Designing an antibody Fv against a bacterial GIY-YIG nuclease family protein

The target is a bacterial protein of the GIY-YIG nuclease family, or possibly one domain of it. The site consists of strands flanked by helices and loops.

Target sequence: MPFVYIVRCKDGTLYTGWSVDVEARVRAHNAGRGARYTKTRRPVKLIYAEEVSTRGEALRRERAIKRLSRAQKLALAQQGPPRKTSKNPQRSSKKKSL

Starting Fv: VH: QVQLQESGPGLVKPSETLSLTCTVSGFSVSKKLWHWVRQAPGKGLEWLGVILASVSTHYNTPFTSRLTISVDTSKNQFSLKLSSVTAADTAVYYCAREHVGYFDHWGQGTLVTVSS VL: EIVLTQSPDFQSVTPKEKVTITCRASQSVGNNLHWYQQKPDQSPKLLIKHASTLASGIPSRFSGSGSGTDFTLTINSLEAEDAATYYCQQRFYQPPTFGQGTKLEIK

In silico complex, binder last:
């Protein structure tokens, strides 16, 4: 089963991909055999994964997630609580069309 | 045939740690998303957390300081530890397998009572 | 997180009646809405996946419809064995969430 995933890189940036074996793919990223983007930003940490039914759905979902802002990706992953307590929660974008 | 079975103590004293294990048969624990869900008597279903192999865990917000989910691939099991329990943690605890967003297999459930 | 609100909370019904249960999501989940049946002292059982697809082994009197934020579970001719609590669930967003449940009892 393919998974669409998000990793957080050492520099705090996010990388979206898909794989049939997310554990092995994360190991490949951290070994420098994953992607050009992550090679210079190791280590990476998996922060989100979802299972999809086909490779075609994985590609479509990966593209959709890549279009999200950083804040939207973190909200999807339930990640990134404020360093200090926030009193004014920001309304999250939910631009979903499908 | 995929089967899930919860095991662990049915009675836990307040302030102690609730510890449960889900044994998976007929499928590798390292190949899916595995969840814990609980249900207080007469109440609805409450999601606790998920694990993907040994790479990622996510917990429901109220439990982030008390909940640990782990996997033991050699035994094909995943486990739940909930610390500092109170009577509010009395519930039936279920393990479940996720398949493309839905839970296709559930354990039979195990009642855990938190009482002095 | 996505809040799922079911209606009604409880319904007393007679056999052979048509029963409709609704689930409203606080924001769109597309077709990523699933339904479960739970009988007393049993674990939940998948009924409907992805809004409208019947799970394996589920009688054809059950059906699901809807997309986006509004979803419906229908039991076309209620049988006595359908007395149970019904839950909707989503995982389009993390975390997965459940509706509060709808209890059906036989009159």
């Amino acid at each position: 089963m393919p998974f669409v995933y998000i990793v957080r890189c050492k520099d705090g940036t996010l990388y979206t991909g898909w794989s049939v074996d997310v554990e092995a793919r994360v190991r490949a990223h951290n070994a420098g055999r994953g992607a050009r983007y992550t090679k210079t930003r190791r280590p990476v940490k998996l922060i989100y994964a979802e299972e999809v039914s086909t490779r075609g759905e994985a590609l479509r979902r990966e593209r959709a997630i890549k279009r999200l802002s950083r804040a939207q990706k973190l909200a999807l992953a339930q990640q990134g609580p404020p360093r200090k307590t926030s009193k004014n929660p920001q309304r999250s974008s939910k631009k979903k069309s499908l | 045939q995929v089967q899930l079975q919860e095991s662990g103590p049915g009675l836990v004293k307040p302030s102690e740690t609730l510890s449960l294990t889900c044994t998976v048969s007929g499928f590798s624990v390292s190949k899916k998303l595995w969840h814990w869900v609980r249900q207080a008597p007469g109440k609805g279903l409450e999601w606790l957390g998920v694990i993907l192999a040994s790479v990622s865990t996510h917990y429901n917000t109220p439990f982030t300081s008390r909940l640990t989910i782990s996997v033991d691939t050699s035994k094909n099991q995943f486990s739940l530890k909930l610390s500092s329990v109170t009577a509010a943690d009395t519930a039936v605890y279920y393990c479940a397998r996720e398949h493309v967003g839905y839970f296709d297999h559930w354990g039979q459930g195990t009642l855990v009572t938190v009482s002095s | 997180e996505i809040v799922l609100t079911q209606s009604p909370d409880f319904q007393s019904v007679t056999p052979k009646e048509k029963v409709t249960i609704t689930c409203r999501a606080s924001q769109s989940v597309g077709n990523n809405l699933h339904w479960y049946q739970q009988k007393p002292d049993q674990s939940p059982k998948l009924l409907i996946k992805h809004a409208s697809t019947l799970a394996s082994g589920i009688p054809s009197r059950f059906s699901g419809s809807g997309s986006g934020t509004d979803f419906t579970l229908t039991i076309n001719s209620l049988e006595a064995e359908d007395a149970a609590t019904y839950y909707c669930q989503q995982r389009f967003y993390q975390p997965p969430t459940f509706g509060q449940g709808t209890k059906l009892e036989i009159k």

Every structure and outcome here is a prediction, and nothing rests on measured binding. HC and LC mark the binder's heavy and light chains, and residues without a chain label belong to the target. Numbering runs sequentially along each chain.

The site centres on the strand from L46 to V52. At the start, HC K32 forms a salt bridge with E51, while HC H58, HC V100 and LC R91 hydrogen-bond along this strand. HC L33 rests on F3, CDR-H2 reaches V22 and E23, and CDR-L3 meets L76 to Q78. Each mutant is compared with the parent sequence, meaning the best design so far.

Problem: What do HC K32Y in CDR-H1 and HC S56K in CDR-H2 do together?

Solution: Predicted binding is greatly reduced, and no reliable pose emerges. Tyrosine cannot keep the salt bridge from HC K32 to E51, and a long, charged lysine may fit poorly where HC S56 lies against L46. Either could be responsible.

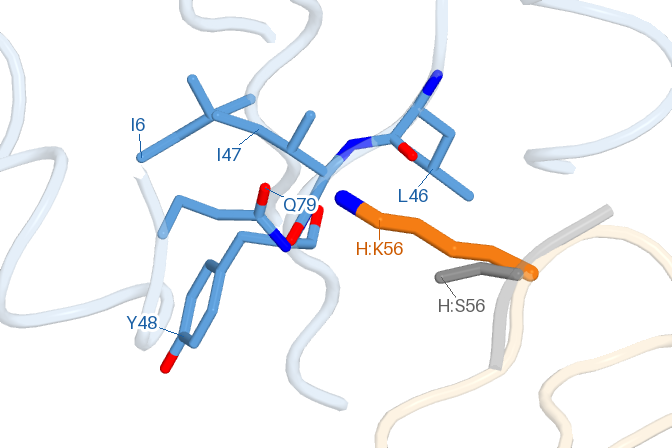
HC S56K is laid onto the parent pose near L46, I47 and Y48, with the old side chain gray, the new one orange and target residues blue. These views use one predicted model apiece and draw its polar contacts as dashes; a bond that most other predictions lack is treated as absent in the text.

Problem: How does a mutant with LC F92Y and LC Q94L, both in CDR-L3, fare?

Solution: It comes out ahead in the prediction and becomes the parent sequence. LC 92 only grazes the target before and after. LC 94 stays against Y48 and trades a hydrogen bond to the A77 backbone for one between its own backbone and that of L76. Leucine plausibly suits the aromatic ring better than polar glutamine, though neither mutation is tested alone. Elsewhere, HC K31 gains a salt bridge with D21 and HC S56 a bond to the L46 backbone, while HC T61 loses its bond to Q78.

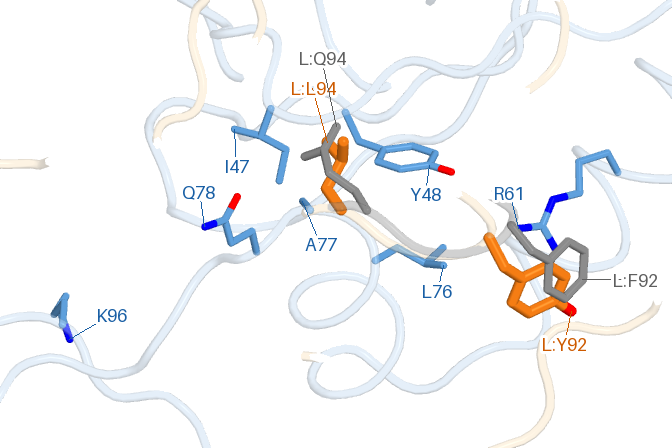
LC Q94L and LC F92Y are shown with Y48, R61, L76 and A77.

Problem: What follows from HC L52P in CDR-H2, paired with the reversion LC Y92F?

Solution: The predicted effect is strongly negative, and the binder's placement becomes uncertain. HC L52 covers L46 and Y48 in the parent, and proline would shorten that reach and constrain the backbone. Since the starting design docks with LC F92, proline is the likelier cause.

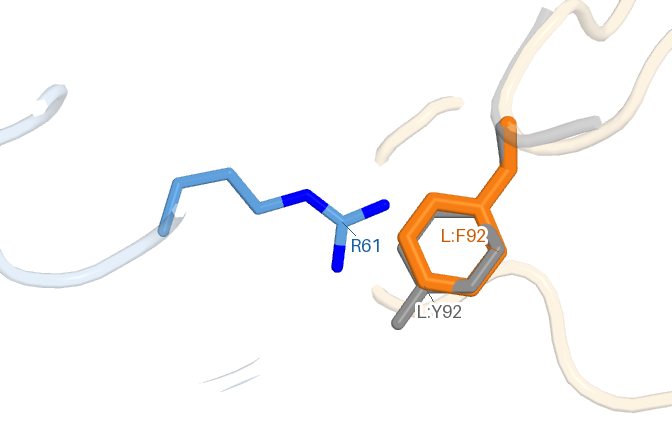
LC Y92F is overlaid on the parent pose beside R61.

Problem: How do HC V55A in CDR-H2 and LC L94I affect the design?

Solution: They are predicted to impair binding severely, leaving no dependable pose. Alanine offers less surface to E23 and L46 than HC V55 does. Isoleucine keeps LC 94 hydrophobic but branches closer to the backbone that bonds with L76. This mutant alone cannot separate the two effects.

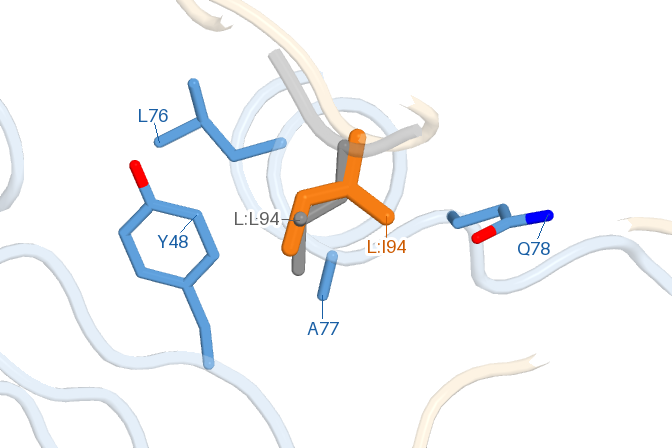
LC L94I is placed on the parent pose among Y48, L76, A77 and Q78.

Problem: What happens with HC V55K and the CDR-L3 mutation LC R91P?

Solution: This mutant falls far behind in the prediction, with no settled pose. Lysine brings a charge to where valine contacts E23 and the hydrophobic L46. Proline cannot reproduce the hydrogen bonds from LC R91 to Y48 and the A49 backbone, so both chains may lose a foothold.

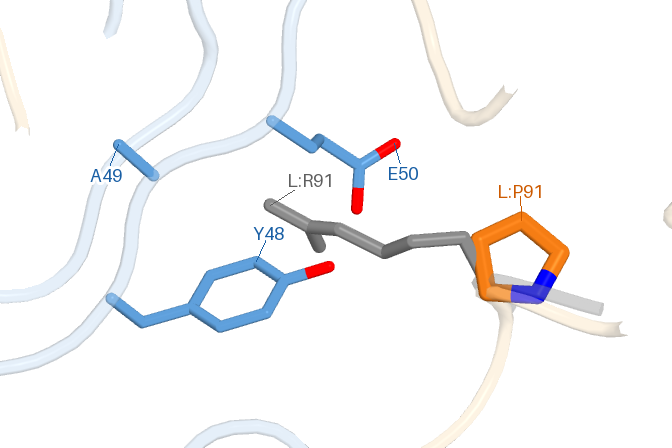
LC R91P is laid onto the parent pose by Y48, A49 and E50.

Problem: What is the effect of two aromatic substitutions, HC V100Y in CDR-H3 and LC L94F?

Solution: The mutant is predicted to bind much worse and cannot be placed reliably. In the parent, HC V100 lies against E51 and V52, and LC L94 against Y48. Both also hydrogen-bond through their backbones, a close approach that bulky rings might obstruct.

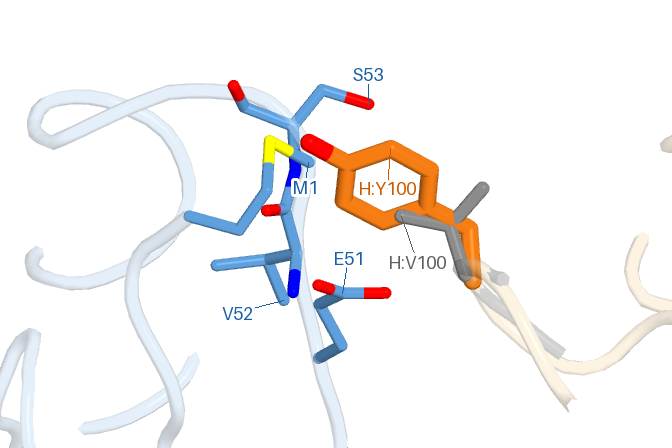
HC V100Y is overlaid on the parent pose with M1, E51, V52 and S53.

Problem: Where do HC A53S in CDR-H2 and LC P95R in CDR-L3 leave the design?

Solution: Predicted binding is greatly improved, and both mutations enter the parent sequence. HC 53 remains at the fringe, near V22 and E23. LC P95 simply rests against Q78, whereas arginine keeps that contact and adds hydrogen bonds involving its own backbone and that of Q78.

The pose shifts, so that LC Y93 and LC L94 also engage Q78 and HC L33 reaches A49, while HC H58 and HC Y59 give up some hydrogen bonds. Replacing proline frees a backbone NH and may let the loop settle around Q78, although the serine's share is unknown.

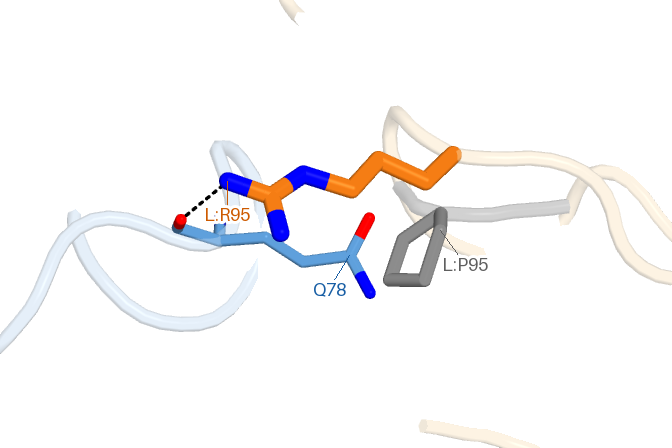
LC P95R is shown with Q78.

Problem: How does the new parent respond to HC S53D and LC Y93T?

Solution: The predicted effect is large and negative, with no trustworthy pose. LC Y93 spreads over A75, L76 and Q78, a surface that threonine is probably too small to cover. Aspartate at HC 53 may also be repelled by nearby E23.

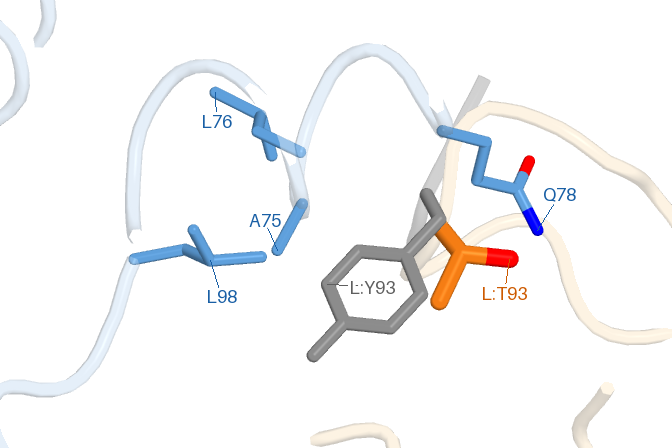
LC Y93T is placed on the parent pose near A75, L76 and Q78.

Problem: What do the neighbouring mutations LC Y93F and LC L94I do?

Solution: Predicted binding is essentially unchanged, and the parent sequence is kept. Phenylalanine covers A75, L76 and Q78 as tyrosine does, suggesting that the hydroxyl is dispensable. Isoleucine retains the contacts with Y48 and A77 and the backbone bond with L76, but now touches Q78 without bonding to it. Its tolerance here points to HC V55A as the trouble in the earlier pairing, though that mutant has a different parent.

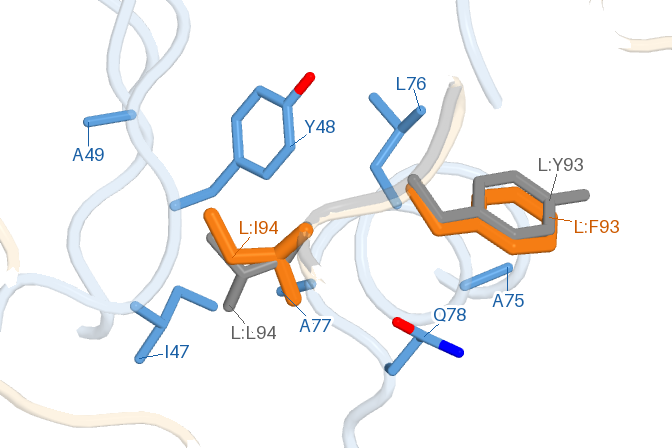
LC L94I and LC Y93F appear with Y48 and A75 to Q78.

Problem: How does HC L33A in CDR-H1 combine with HC V55I?

Solution: The pair comes out far behind in the prediction and yields no convincing pose. Alanine would remove much of the leucine surface facing F3 and A49. Isoleucine adds just one carbon at HC 55, but might crowd the spot where valine meets E23, V26 and L46.

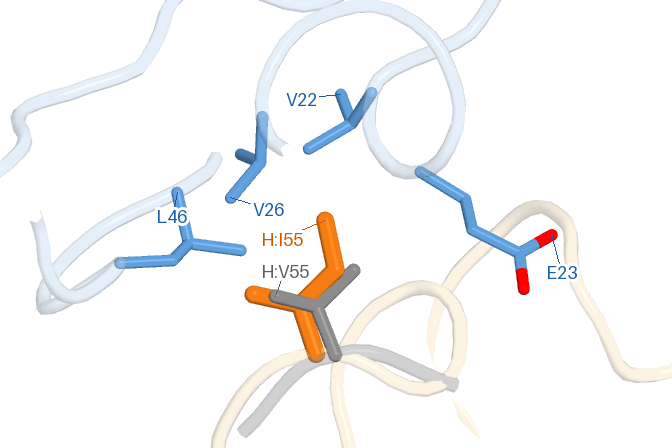
HC V55I is laid onto the parent pose among V22, E23, V26 and L46.

Problem: What results from HC L52T and HC S56W, both in CDR-H2?

Solution: Predicted binding drops sharply, and the pose is left in doubt. Threonine is shorter and more polar than the leucine covering L46 and Y48. Tryptophan is far larger than HC S56, which sits close enough to bond with the L46 backbone. Lost packing and crowding are both plausible.

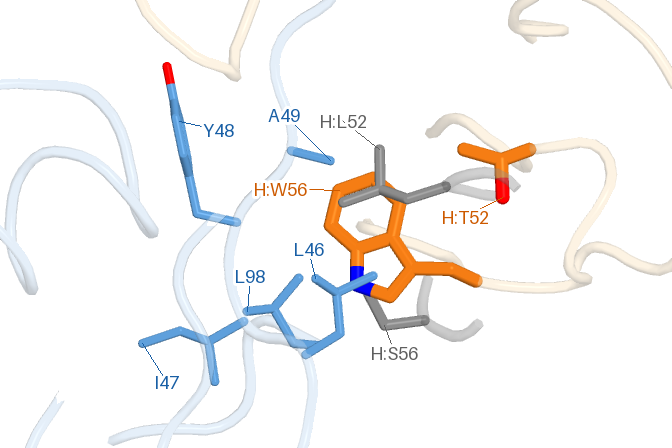
HC S56W and HC L52T are shown with L46 to A49.

Problem: How do HC L33F and LC R95S compare with the parent?

Solution: They come out about level in the prediction and are not carried forward. Phenylalanine keeps F3 and A49 and also reaches E50. Serine still touches and hydrogen-bonds to Q78, although LC L94 loses its bond to that residue and HC L52 leaves Y48. Arginine's charge therefore seems unnecessary at LC 95, unless the phenylalanine offsets its loss.

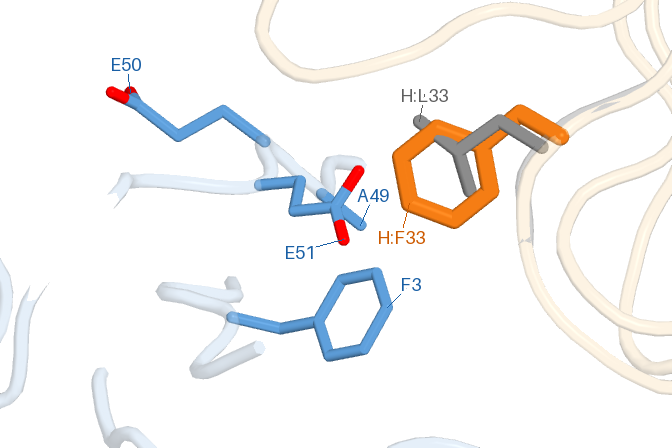
HC L33F appears with F3, A49, E50 and E51.

Problem: What is the effect of HC V29I and HC L33N in CDR-H1?

Solution: The mutant is predicted to bind worse. HC 29 makes no consistent target contact in either form. Asparagine at HC 33 gains a hydrogen bond to the A49 backbone but gives up leucine's packing against F3 and A49. Hydrophobic coverage appears to be worth more here, though isoleucine could also disturb the loop internally.

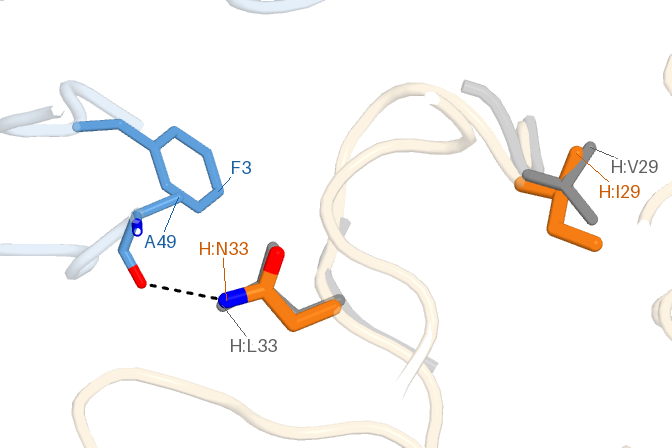
HC L33N and HC V29I are shown with F3 and A49.

Problem: What happens when HC S30T in CDR-H1 accompanies HC S54E in CDR-H2?

Solution: The predicted effect is negative. HC S30 hydrogen-bonds to E23, and threonine loses that contact. HC S54 only brushes E23, whereas glutamate puts a like charge beside it. HC S53 picks up a bond to E23, but apparently this cannot make up for these changes and for lost contacts with L46, Y48 and A49.

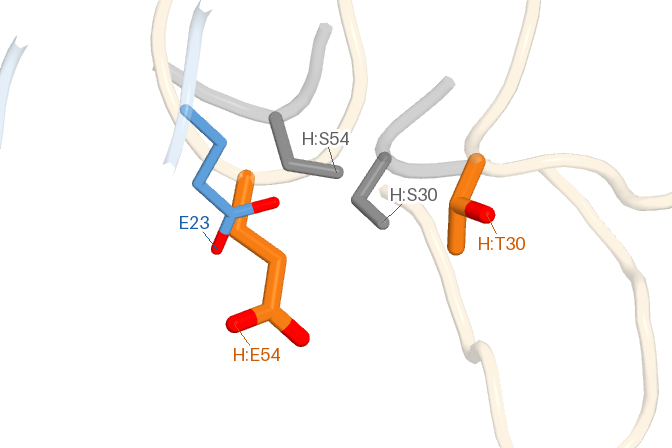
HC S54E and HC S30T appear with E23.

Problem: How does the design fare with HC L33P and HC V100S?

Solution: These mutations are predicted to impair binding heavily, and no clear pose is found. Proline replaces the leucine against F3 and A49 and may distort CDR-H1. Serine could in principle keep the backbone bond from HC 100 to E51, but offers less nonpolar surface to E51 and V52.

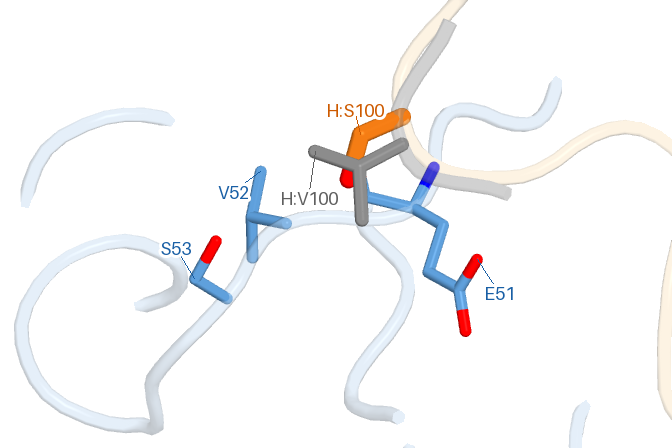
HC V100S is overlaid on the parent pose beside E51, V52 and S53.

Problem: What do HC S53P and LC Y93G do together?

Solution: Predicted binding is reduced. Without its ring, LC 93 no longer covers A75, L76 and Q78, though LC Y92 moves against L76. HC 53 loses its slight contact with the target, and neighbouring HC L52 leaves L46 and Y48, perhaps because proline reshapes the loop.

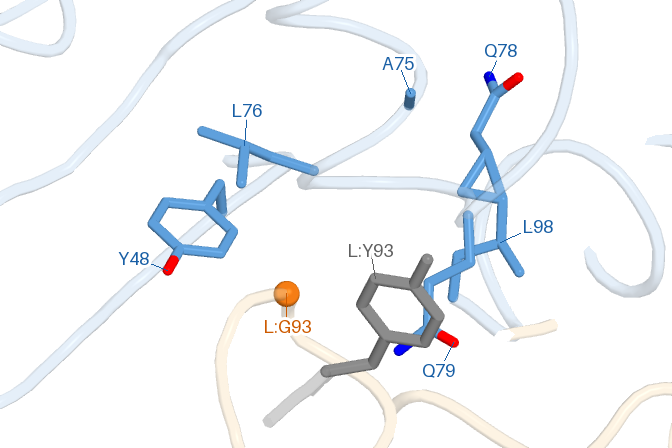
LC Y93G is shown with Y48, A75, L76, Q78 and Q79.

Problem: What follows from HC S53G and the CDR-H3 mutation HC E98S?

Solution: The mutant comes out far behind in the prediction. Before and after, HC 53 only skims E23 and HC 98 only skims E51, so their direct contacts do not explain the drop. HC L33 loses A49 and HC L52 loses Y48, which may reflect an indirect change in loop shape.

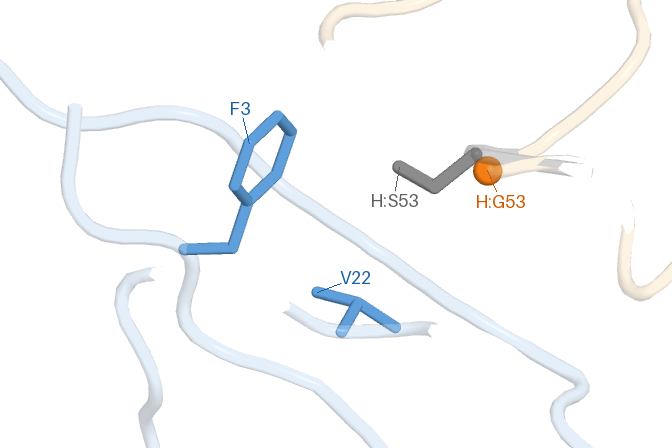
HC S53G appears with F3 and V22.

Problem: How do HC K32E and LC Y92F affect the design?

Solution: The mutant is predicted to bind far worse, with no reliable pose. Glutamate replaces the lysine paired with E51, probably turning attraction into repulsion. LC Y92 has only glancing contact with Y48 and L76, so the charge reversal is the stronger suspect, consistent with the HC K32Y mutant.

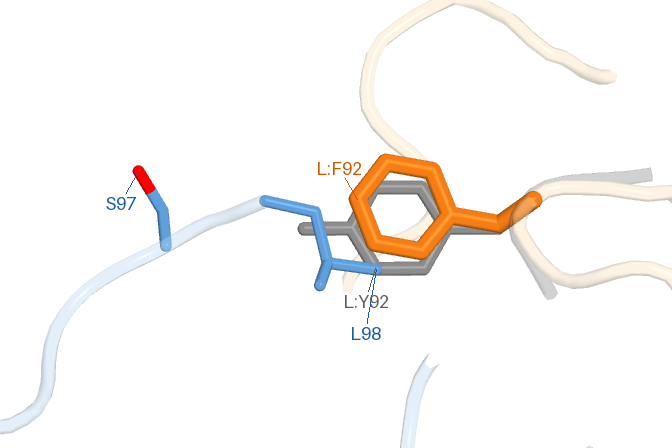
LC Y92F is laid onto the parent pose near S97 and L98.

The best design overall carries HC A53S, LC F92Y, LC Q94L and LC P95R. It is predicted to bind far better than the start, and its interface is modelled with confidence.

Final sequence: VH: QVQLQESGPGLVKPSETLSLTCTVSGFSVSKKLWHWVRQAPGKGLEWLGVILSSVSTHYNTPFTSRLTISVDTSKNQFSLKLSSVTAADTAVYYCAREHVGYFDHWGQGTLVTVSS VL: EIVLTQSPDFQSVTPKEKVTITCRASQSVGNNLHWYQQKPDQSPKLLIKHASTLASGIPSRFSGSGSGTDFTLTINSLEAEDAATYYCQQRYYLRPTFGQGTKLEIK

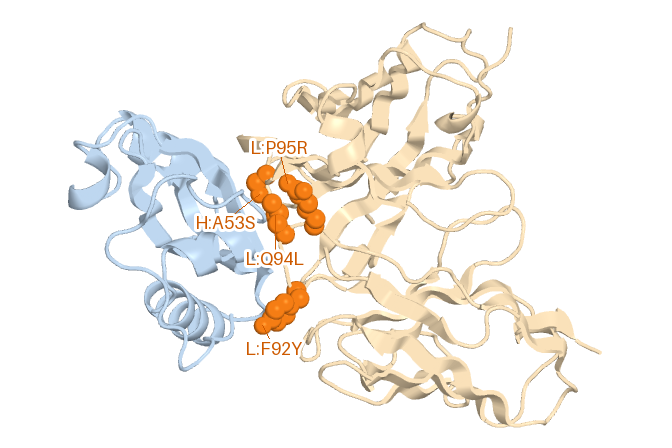
The whole final complex shows the target in pale blue, the binder in pale orange and the side chains that differ from the start as orange spheres.

Against this target, the predictions favor hydrophobic coverage of the strands, supported by backbone hydrogen bonds. That means leucine or phenylalanine at HC 33 over F3 and A49, leucine at HC 52 over L46 and Y48, and compact valines at HC 55 and HC 100. A small serine at HC 56, together with HC H58 and LC R91, bonds to the central strand's backbone. The acidic residues are met by positive or polar partners: HC K32 for E51, HC K31 for D21 and HC S30 for E23.

Around A75 to Q78, the predictions favor an aromatic ring at LC 93, leucine or isoleucine at LC 94, and a residue at LC 95 that can hydrogen-bond with Q78, such as arginine or serine. They disfavor acidic side chains beside E23 or E51, new prolines in the contacting loops, shrinking the hydrophobic anchors, and bulky rings at HC 56, HC 100 or LC 94. Because every mutant pairs two mutations, these preferences at single positions remain inferences.